# Designing a minibinder for L-dopachrome isomerase

How can a small helical protein grip a surface made mostly of loops? This site on a bacterial L-dopachrome isomerase mixes aromatic and aliphatic side chains with charged groups and exposed backbone. A binder must cover the greasy parts without stranding polar atoms that water would otherwise satisfy.

Target sequence: MPMLNLKCTKEIPAELLPELSGLIAGGIGKPEQYVMVVAEKATIMMAGIEGDAAFAEVKSLGGLNAAVNRSISENLCELLHMKLDIPPERIYINFESLERDHWGWNGSTFS

Starting binder, 69 residues: SEEEALEEAKELIREILGVDVSDLDVEEILEYIREHESELEEKAEESTELRRFYFILWVVYYELEEQNQ

This is the structural model for those sequences.
């Protein structure tokens, strides 16, 4: 159950959502049908400066480790830079592995 | 524990596909799940219960894979 929650200073075009979804699925090695991508436009200040930036949270039930996280960071930063002109140095990404009883779905948890 | 996760994976495969894989070790189970991903996915579409089992199977898959690194 991977999730990407993306806040970005630029409008996220609809055609970018499939690329984000595929990036998360491929990076974690899970079928894309599990992946949720949330994308929203936000005002971001970083280092006391407003400007092009992004904040992402990647949450998953397993499949996250140092190598996976680094690969996702590289690919996500490249995608946002290439498609939205956001400097990679203004992108923060948090990675969080969740326990099965801390992930709710369909009125229950995965415990 | 790895033993508990392995036994859970075998039970989930039985619930989803109706197949007994009790003789497989961890590496064989991981390979089995990857090789039968399309069949598992197709079965998961048949009900919410099977879809929940399929999601849990992938959670267990990654638990086993991480323990086996």
């Amino acid at each position: 159950m991977p999730m990407l929650n993306l806040k970005c200073t630029k409008e996220i075009p609809a055609e970018l959502l499939p690329e984000l979804s595929g990036l998360i699925a491929g990076g974690i090695g899970k079928p894309e049908q599990y992946v949720m991508v949330v994308a929203e436009k936000a005002t971001i200040m970083m280092a006391g400066i407003e400007g092009d930036a992004a904040f992402a949270e990647v949450k998953s039930l397993g499949g996250l480790n140092a190598a996976v996280n680094r690969s996702i960071s590289e690919n996500l930063c490249e995608l946002l830079h290439m498609k939205l002109d956001i400097p990679p140095e203004r992108i923060y990404i948090n990675f969080e592995s969740l326990e099965r009883d801390h992930w709710g779905w369909n009125g229950s948890t995965f415990s | 524990s790895e033993e508990e996760a392995l036994e859970e994976a075998k039970e989930l495969i039985r619930e989803i596909l109706g197949v007994d894989v009790s003789d497989l070790d961890v590496e064989e189970i991981l390979e089995y799940i990857r090789e039968h991903e399309s069949e598992l996915e197709e079965k998961a579409e048949e009900s919410t219960e099977l879809r929940r089992f399929y999601f849990i199977l992938w959670v267990v898959y990654y638990e086993l894979e991480e323990q086996n690194q």

All structures here are predicted, and every binding outcome is computed from them rather than measured.

At the start, the binder's third helix supplies most of the interface, lying against target residues that include Tyr34, Trp105 and Phe110. Each design alters the incumbent, the best binder so far, and is compared with it. Substituted residues always belong to the binder.

## Design 1

Q: Is Tyr62 to Phe, in helix 3, a predicted upgrade over the incumbent?

A: No, it is a sideways move, so Tyr stays. Tyr62 hydrogen-bonds to the backbone of target Gly29 and Lys30 and rests against Lys30, Gly62 and Gly63. Phe, lacking the hydroxyl, keeps only the packing on Lys30. Those hydrogen bonds apparently add little, perhaps because they merely replace bonds to water.

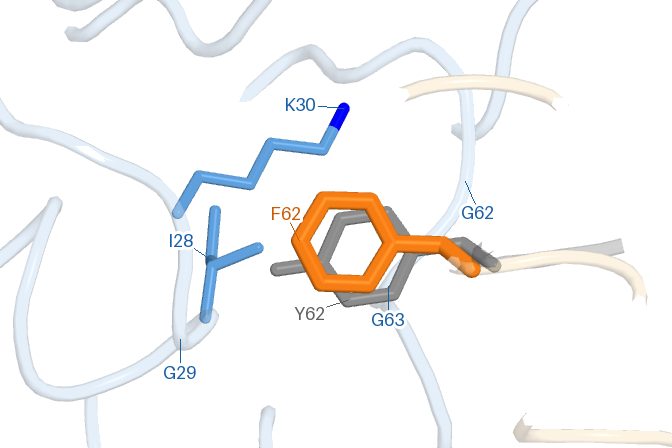
Tyr62 to Phe near target Gly29, Lys30, Gly62 and Gly63, with the old side chain gray, the new one orange and target residues blue. Only one of the repeated predictions is pictured each time, with dashes for its possible hydrogen bonds; a bond that most other predictions lack is treated as absent in the text.

## Design 2

Q: Does Glu66 to Met, in helix 3, strengthen or weaken the modelled complex?

A: It does neither, and Glu stays. Glu66 only grazes target Gly62, Gly63 and Leu64, so it probably has little to lose. The variant's placement is uncertain, leaving the contacts of Met unknown.

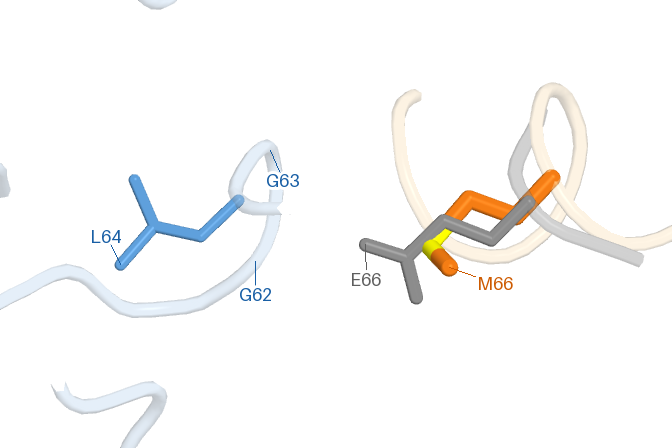
Glu66 to Met beside target Gly62, Gly63 and Leu64.

## Design 3

Q: Would Val59 to Phe, in helix 3, hurt how the binder sticks?

A: No, it is predicted to help, and this becomes the incumbent. Val59 touches target Leu61 and Arg100. Phe keeps both and reaches Gly62 and Glu99, suggesting that its broad ring fills space Val leaves open. Elsewhere, binder Glu45 gains hydrogen bonds to target Gln33 and Tyr34 and packs against Gln33, which may contribute.

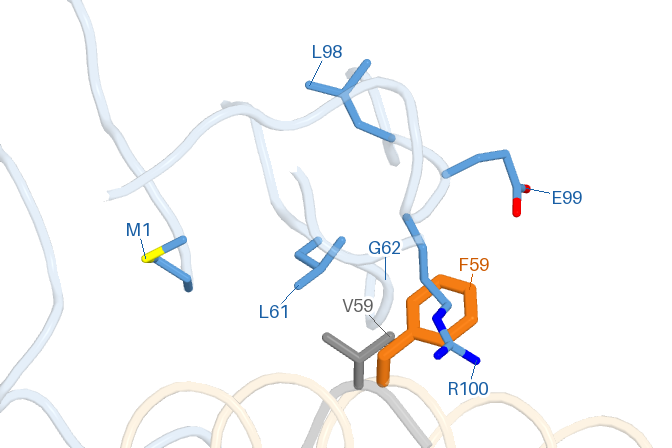
Val59 to Phe among target Leu61, Gly62, Glu99 and Arg100.

## Design 4

Q: Is Asp25 to Ser, in a loop, a substitution I would regret ordering?

A: Not really; predicted binding is unchanged, and the incumbent stands. Neither residue makes lasting contact with the target. Binder Glu45 stops packing against target Gln33, evidently at little cost.

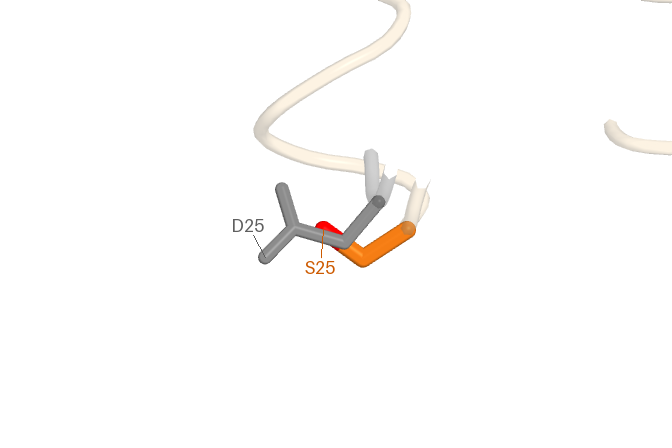
Asp25 to Ser, with no target residue close enough to draw.

## Design 5

Q: With Phe55 to Pro, in helix 3, is predicted binding stronger or weaker?

A: Weaker, so Phe stays. Phe55 nestles among target Met1, Tyr34, Trp105 and Phe110, and Pro fails to reach Trp105. Proline also lacks the amide hydrogen that a helix uses, so it may distort the backbone. Nearby, binder Tyr54 gains contact with target Pro31, while binder Arg51 slips off target Tyr34.

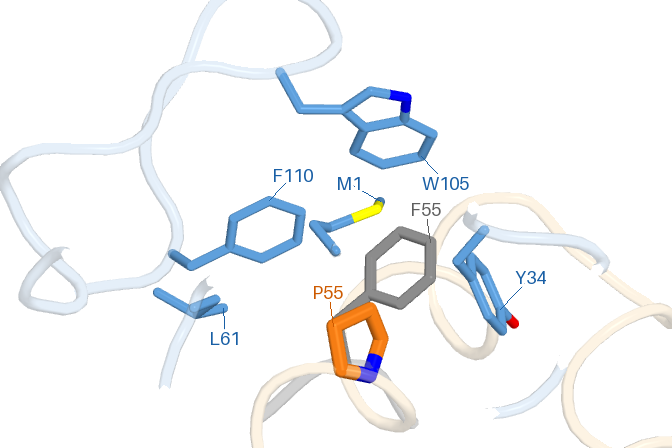
Phe55 to Pro among target Met1, Tyr34, Trp105 and Phe110.

## Design 6

Q: What is the verdict on Phe55 to Leu?

A: Unfavourable, with weaker predicted binding; Phe stays again. Leu touches the same target residues as Phe, but binder Glu45 loses its hold on target Gln33 and Tyr34. A short, branched side chain may fill this hydrophobic patch differently enough to shift the neighbouring helix.

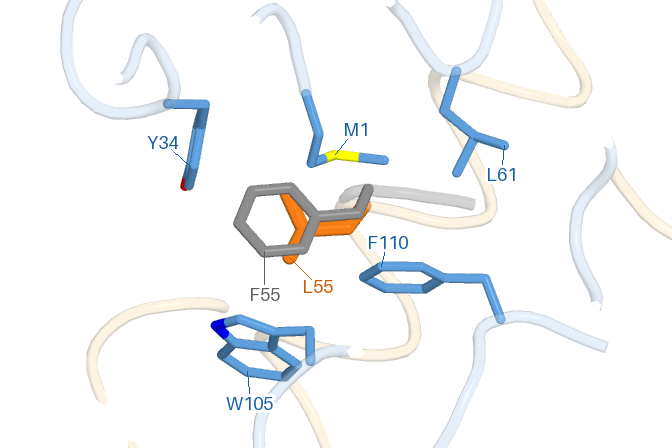
Phe55 to Leu among target Met1, Tyr34, Trp105 and Phe110.

## Design 7

Q: Does Tyr62 to Arg upgrade the incumbent's predicted binding?

A: No, it is a downgrade and is dropped. In the incumbent, Tyr62 hydrogen-bonds to the backbone of target Ile28 and Gly29 and lies against Lys30 and Gly63. Arg preserves the bonds but not the packing, and binder Glu45 stops packing on target Gln33. Since Phe was tolerated, the trouble may be a positive charge near target Lys30.

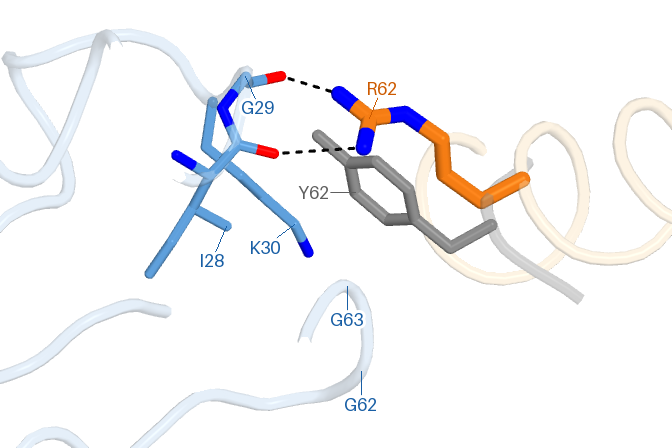
Tyr62 to Arg near target Ile28, Gly29, Lys30 and Gly63.

## Design 8

Q: Does Phe59 to Ile strengthen or weaken the complex?

A: It weakens the modelled complex, so Phe stays. Ile retains target Leu61 and Arg100 and picks up Phe110, but gives up Gly62 and Glu99. Binder Glu45 also lets go of target Gln33 and Tyr34. Branched like Val, Ile seems to lack the ring's reach.

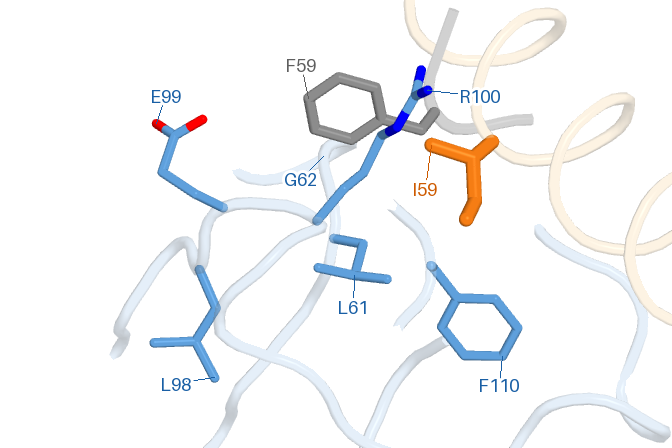
Phe59 to Ile among target Leu61, Gly62, Glu99, Arg100 and Phe110.

## Design 9

Q: Would Phe59 to Met hurt binding?

A: Yes, it is predicted to hurt, and it is discarded. The variant has no reliable pose to compare with the packing of Phe on target Leu61, Gly62, Glu99 and Arg100. Taken with Val and Ile, the result suggests that a flat ring matters here beyond hydrophobicity alone.

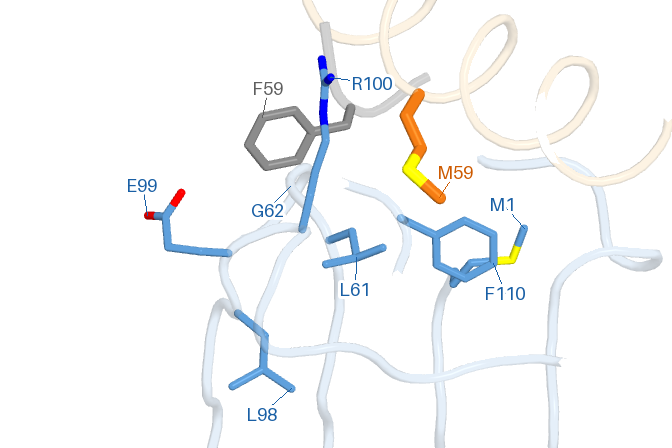
Phe59 to Met near target Leu61, Gly62, Glu99 and Arg100.

## Design 10

Q: Would I regret ordering Glu41 to Gly, in helix 2?

A: No, predicted binding improves, making this the incumbent. Glu41 leans on target Pro31, whereas Gly hydrogen-bonds through its backbone to target Gln33. Glycine usually costs helix stability, but removing the side chain plausibly allows a closer approach. Binder Arg51 gains a hydrogen bond to target Tyr34 and binder Tyr62 packs on target Ile28, though binder Glu45 no longer packs on Gln33.

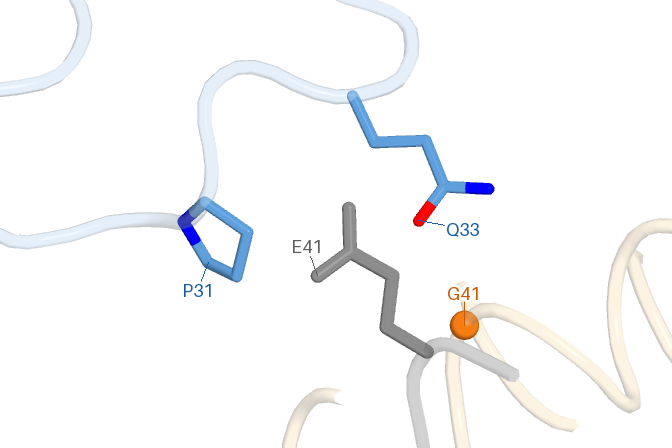
Glu41 to Gly beside target Pro31 and Gln33.

## Design 11

Q: With Arg51 to Lys, Tyr61 to Trp and Tyr62 to Ala, all in helix 3, is binding stronger or weaker?

A: Much stronger in the prediction, and all three are carried forward. Lys51 keeps the packing of Arg on target Tyr34 and Trp105 without its hydrogen bond to Tyr34. Trp61 settles on target Gly29, where Tyr61 had no stable contact. Tyr62 covered target Ile28, Lys30, Gly62 and Gly63, and Ala merely brushes the last three. Binder Arg34 also gains a hydrogen bond to the backbone of target Gly29.

Shrinking one side chain while enlarging its neighbour may seat the helix better, but no single substitution can be given the credit.

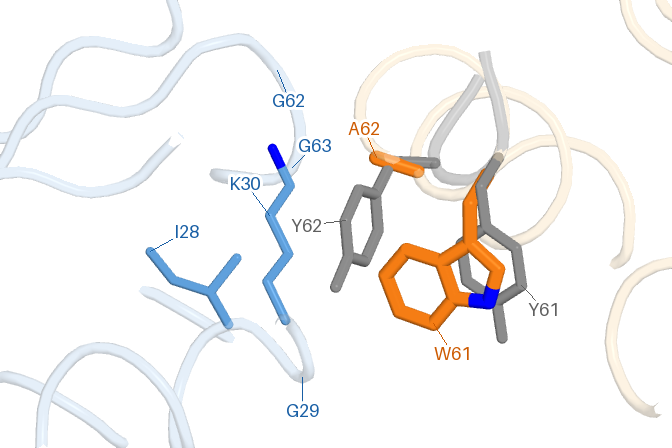
Tyr62 to Ala and Tyr61 to Trp near target Ile28, Gly29, Lys30, Gly62 and Gly63.

## Design 12

Q: How should Glu45 to Asp, in helix 2, be judged?

A: Unfavourably: predicted binding weakens, and Glu stays. Asp still hydrogen-bonds to target Gln33 and Tyr34 but, one methylene shorter, no longer packs on Tyr34. Keeping those bonds may pull the binder out of position. Its Arg34 and Arg52 lose hydrogen bonds to the backbone of target Gly29 and Ser111, respectively, and its Trp58 moves from target Pro31 to Met1, Pro2 and Ile28.

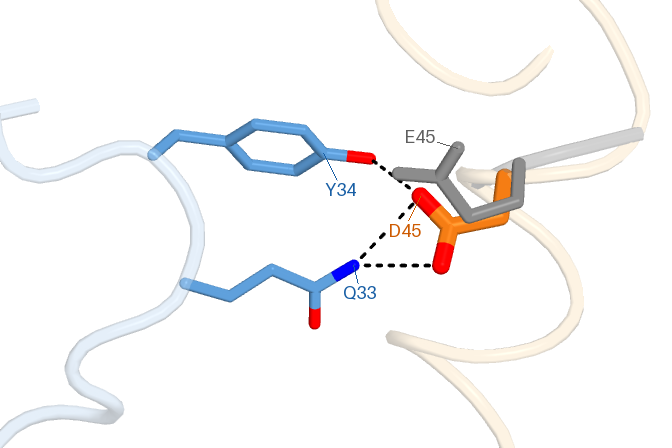
Glu45 to Asp beside target Gln33 and Tyr34.

## Design 13

Q: Is Ala5 to Ser, in helix 1, an upgrade?

A: No, the prediction makes it a sideways move, and Ala stays. Neither side chain engages the target, so the added hydroxyl has no evident partner there.

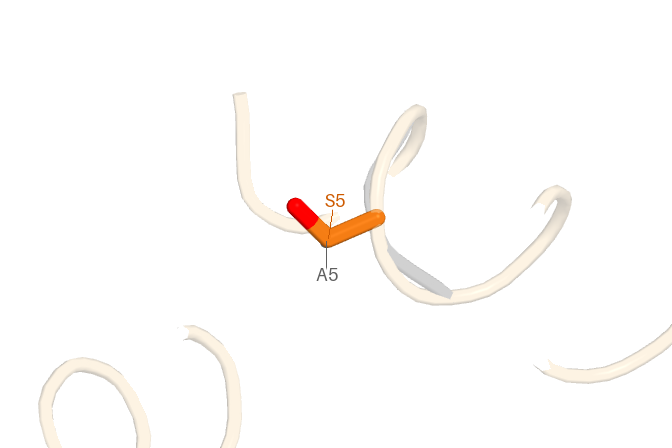
Ala5 to Ser, with no target residue near enough to show.

## Design 14

Q: Does Gly41 to Glu strengthen or weaken the modelled complex?

A: It weakens it greatly, so Gly stays. Glu presses on target Pro31 and Gln33 in place of the backbone hydrogen bond to Gln33. Binder Ala44 and Glu45 lose their packing on target Tyr34. Binder Trp58 trades target Pro31 for Pro2, and binder Trp61 picks up target Lys30 and Pro31. As design 10 suggested, a side chain here seems to wedge helix 2 away.

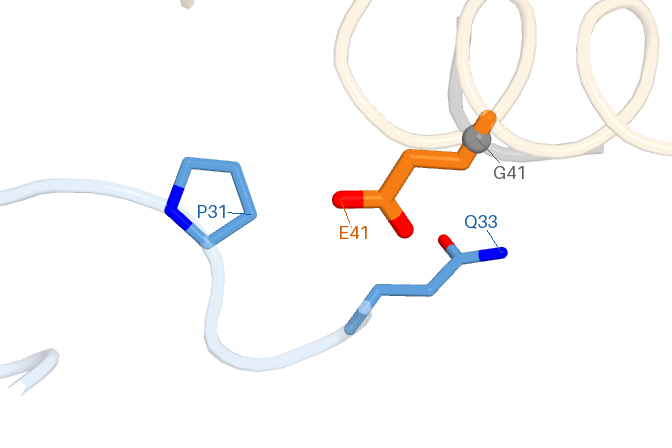
Gly41 to Glu beside target Pro31 and Gln33.

## Design 15

Q: Would Gly41 to Gln in helix 2, with Lys51 to Glu and Tyr54 to Trp in helix 3, hurt binding?

A: Yes, it is predicted to hurt badly, and none is kept. In the incumbent, Gly41 bonds to target Gln33, Lys51 lies on target Tyr34 and Trp105, and Tyr54 also touches Tyr34. The variant cannot be placed with confidence. Bulk at position 41 is a suspect given design 14, but the charge reversal or larger ring could also be responsible.

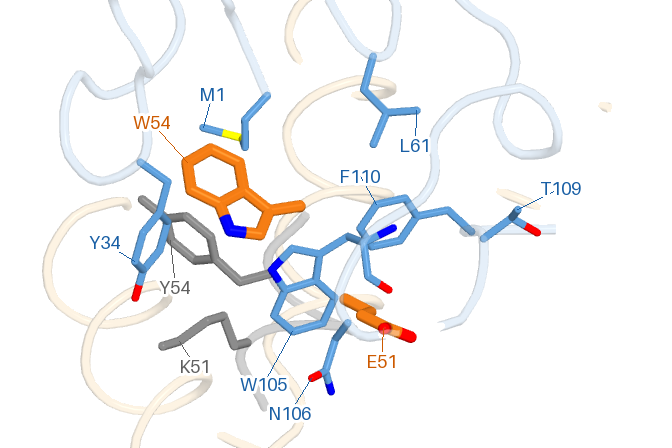
Tyr54 to Trp and Lys51 to Glu, laid onto the earlier design's pose, near target Tyr34, Trp105 and Phe110.

## Design 16

Q: Is His36 to Asn, in helix 2, an order I would regret?

A: Not really; computed binding is about the same, and His stays. Neither polar side chain holds a contact with the target, which probably explains the indifference.

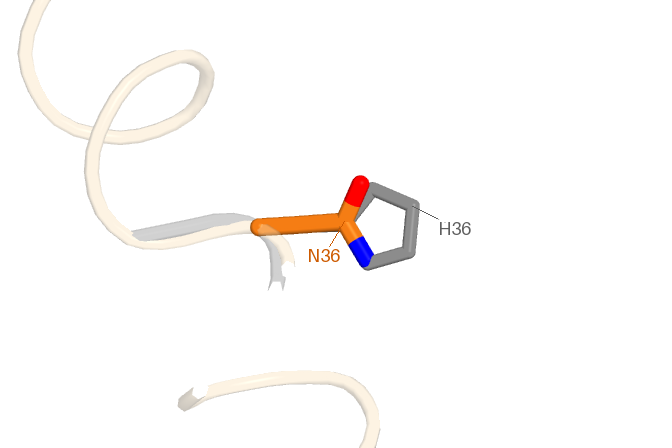
His36 to Asn, with no target residue within drawing range.

## Design 17

Q: Is predicted binding stronger or weaker with Glu31 to Lys, in helix 2?

A: Neither; it is about equal, so Glu stays. The charge reverses, but with no consistent target contact before or after, it appears too remote to matter.

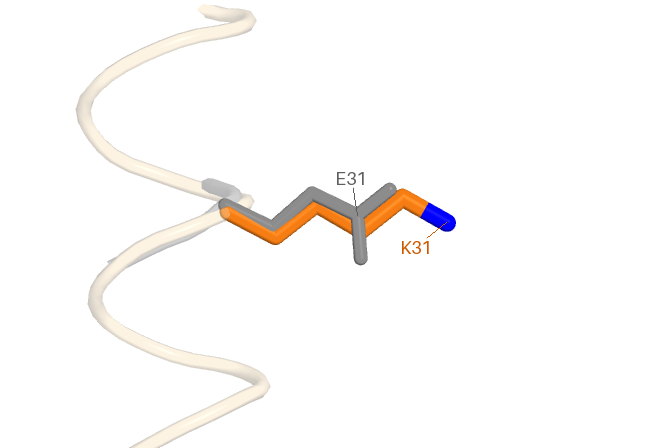
Glu31 to Lys, with no target residue close enough to appear.

## Design 18

Q: What is the verdict on Phe55 to Met?

A: Neutral, with predicted binding unchanged, and Phe stays. Met keeps contact with target Met1, Tyr34, Trp105 and Phe110, while binder Tyr54 adds contact with target Gln33. A long, flexible chain may mould to this patch better than Leu or Pro, although those were tried in an earlier incumbent.

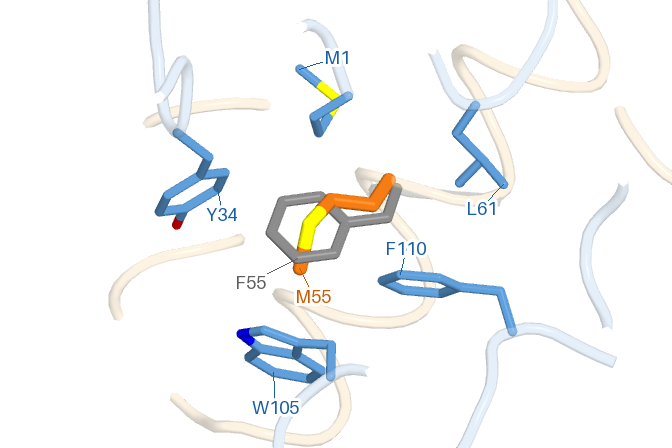
Phe55 to Met among target Met1, Tyr34, Trp105 and Phe110.

## What the target wants

The best binder is design 11, which combines Glu41 to Gly, Arg51 to Lys, Val59 to Phe, Tyr61 to Trp and Tyr62 to Ala. It is predicted to bind far better than the start, with a confidently modelled interface.

Final sequence: SEEEALEEAKELIREILGVDVSDLDVEEILEYIREHESELGEKAEESTELKRFYFILWFVWAELEEQNQ

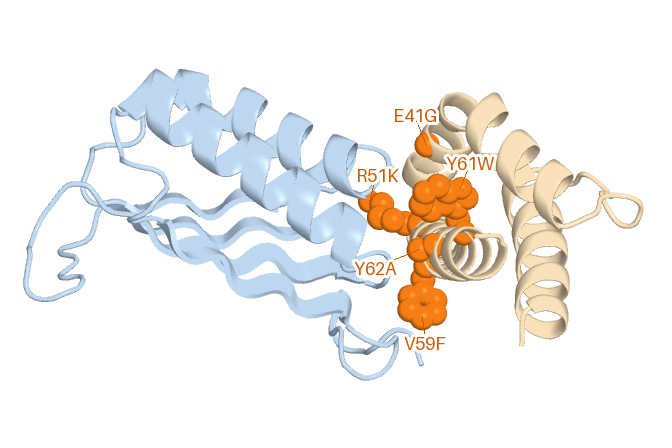
The whole final complex, with the target pale blue, the binder pale orange and side chains that differ from the start as orange spheres.

On binder helix 3, the predictions favour Phe or Met at position 55, against the target's aromatic cluster, and Phe at 59, against target Leu61, Gly62 and Arg100. Lys51, Trp61 and Ala62 are favoured as a set. On helix 2, they favour Gly at 41, close to target Gln33, and Glu at 45, long enough to both bond to and pack on target Tyr34.

Other modelled contacts are never tested singly. Binder Glu8 forms a salt bridge with target Arg100, binder Arg34 and Arg52 bond to target backbone, and binder Tyr54 and Trp58 cover target Tyr34 and Pro31, respectively. Binder Glu63 sits near target Glu99, a possible repulsion that remains unexplored.

The predictions argue against Glu and perhaps other bulky residues at 41, Asp at 45, Pro or Leu at 55, aliphatic side chains at 59 and Arg at 62. Substitutions away from the interface make little predicted difference. Overall, the models favour side chains that let both helices sit close to the target, even where that means giving up a hydrogen bond.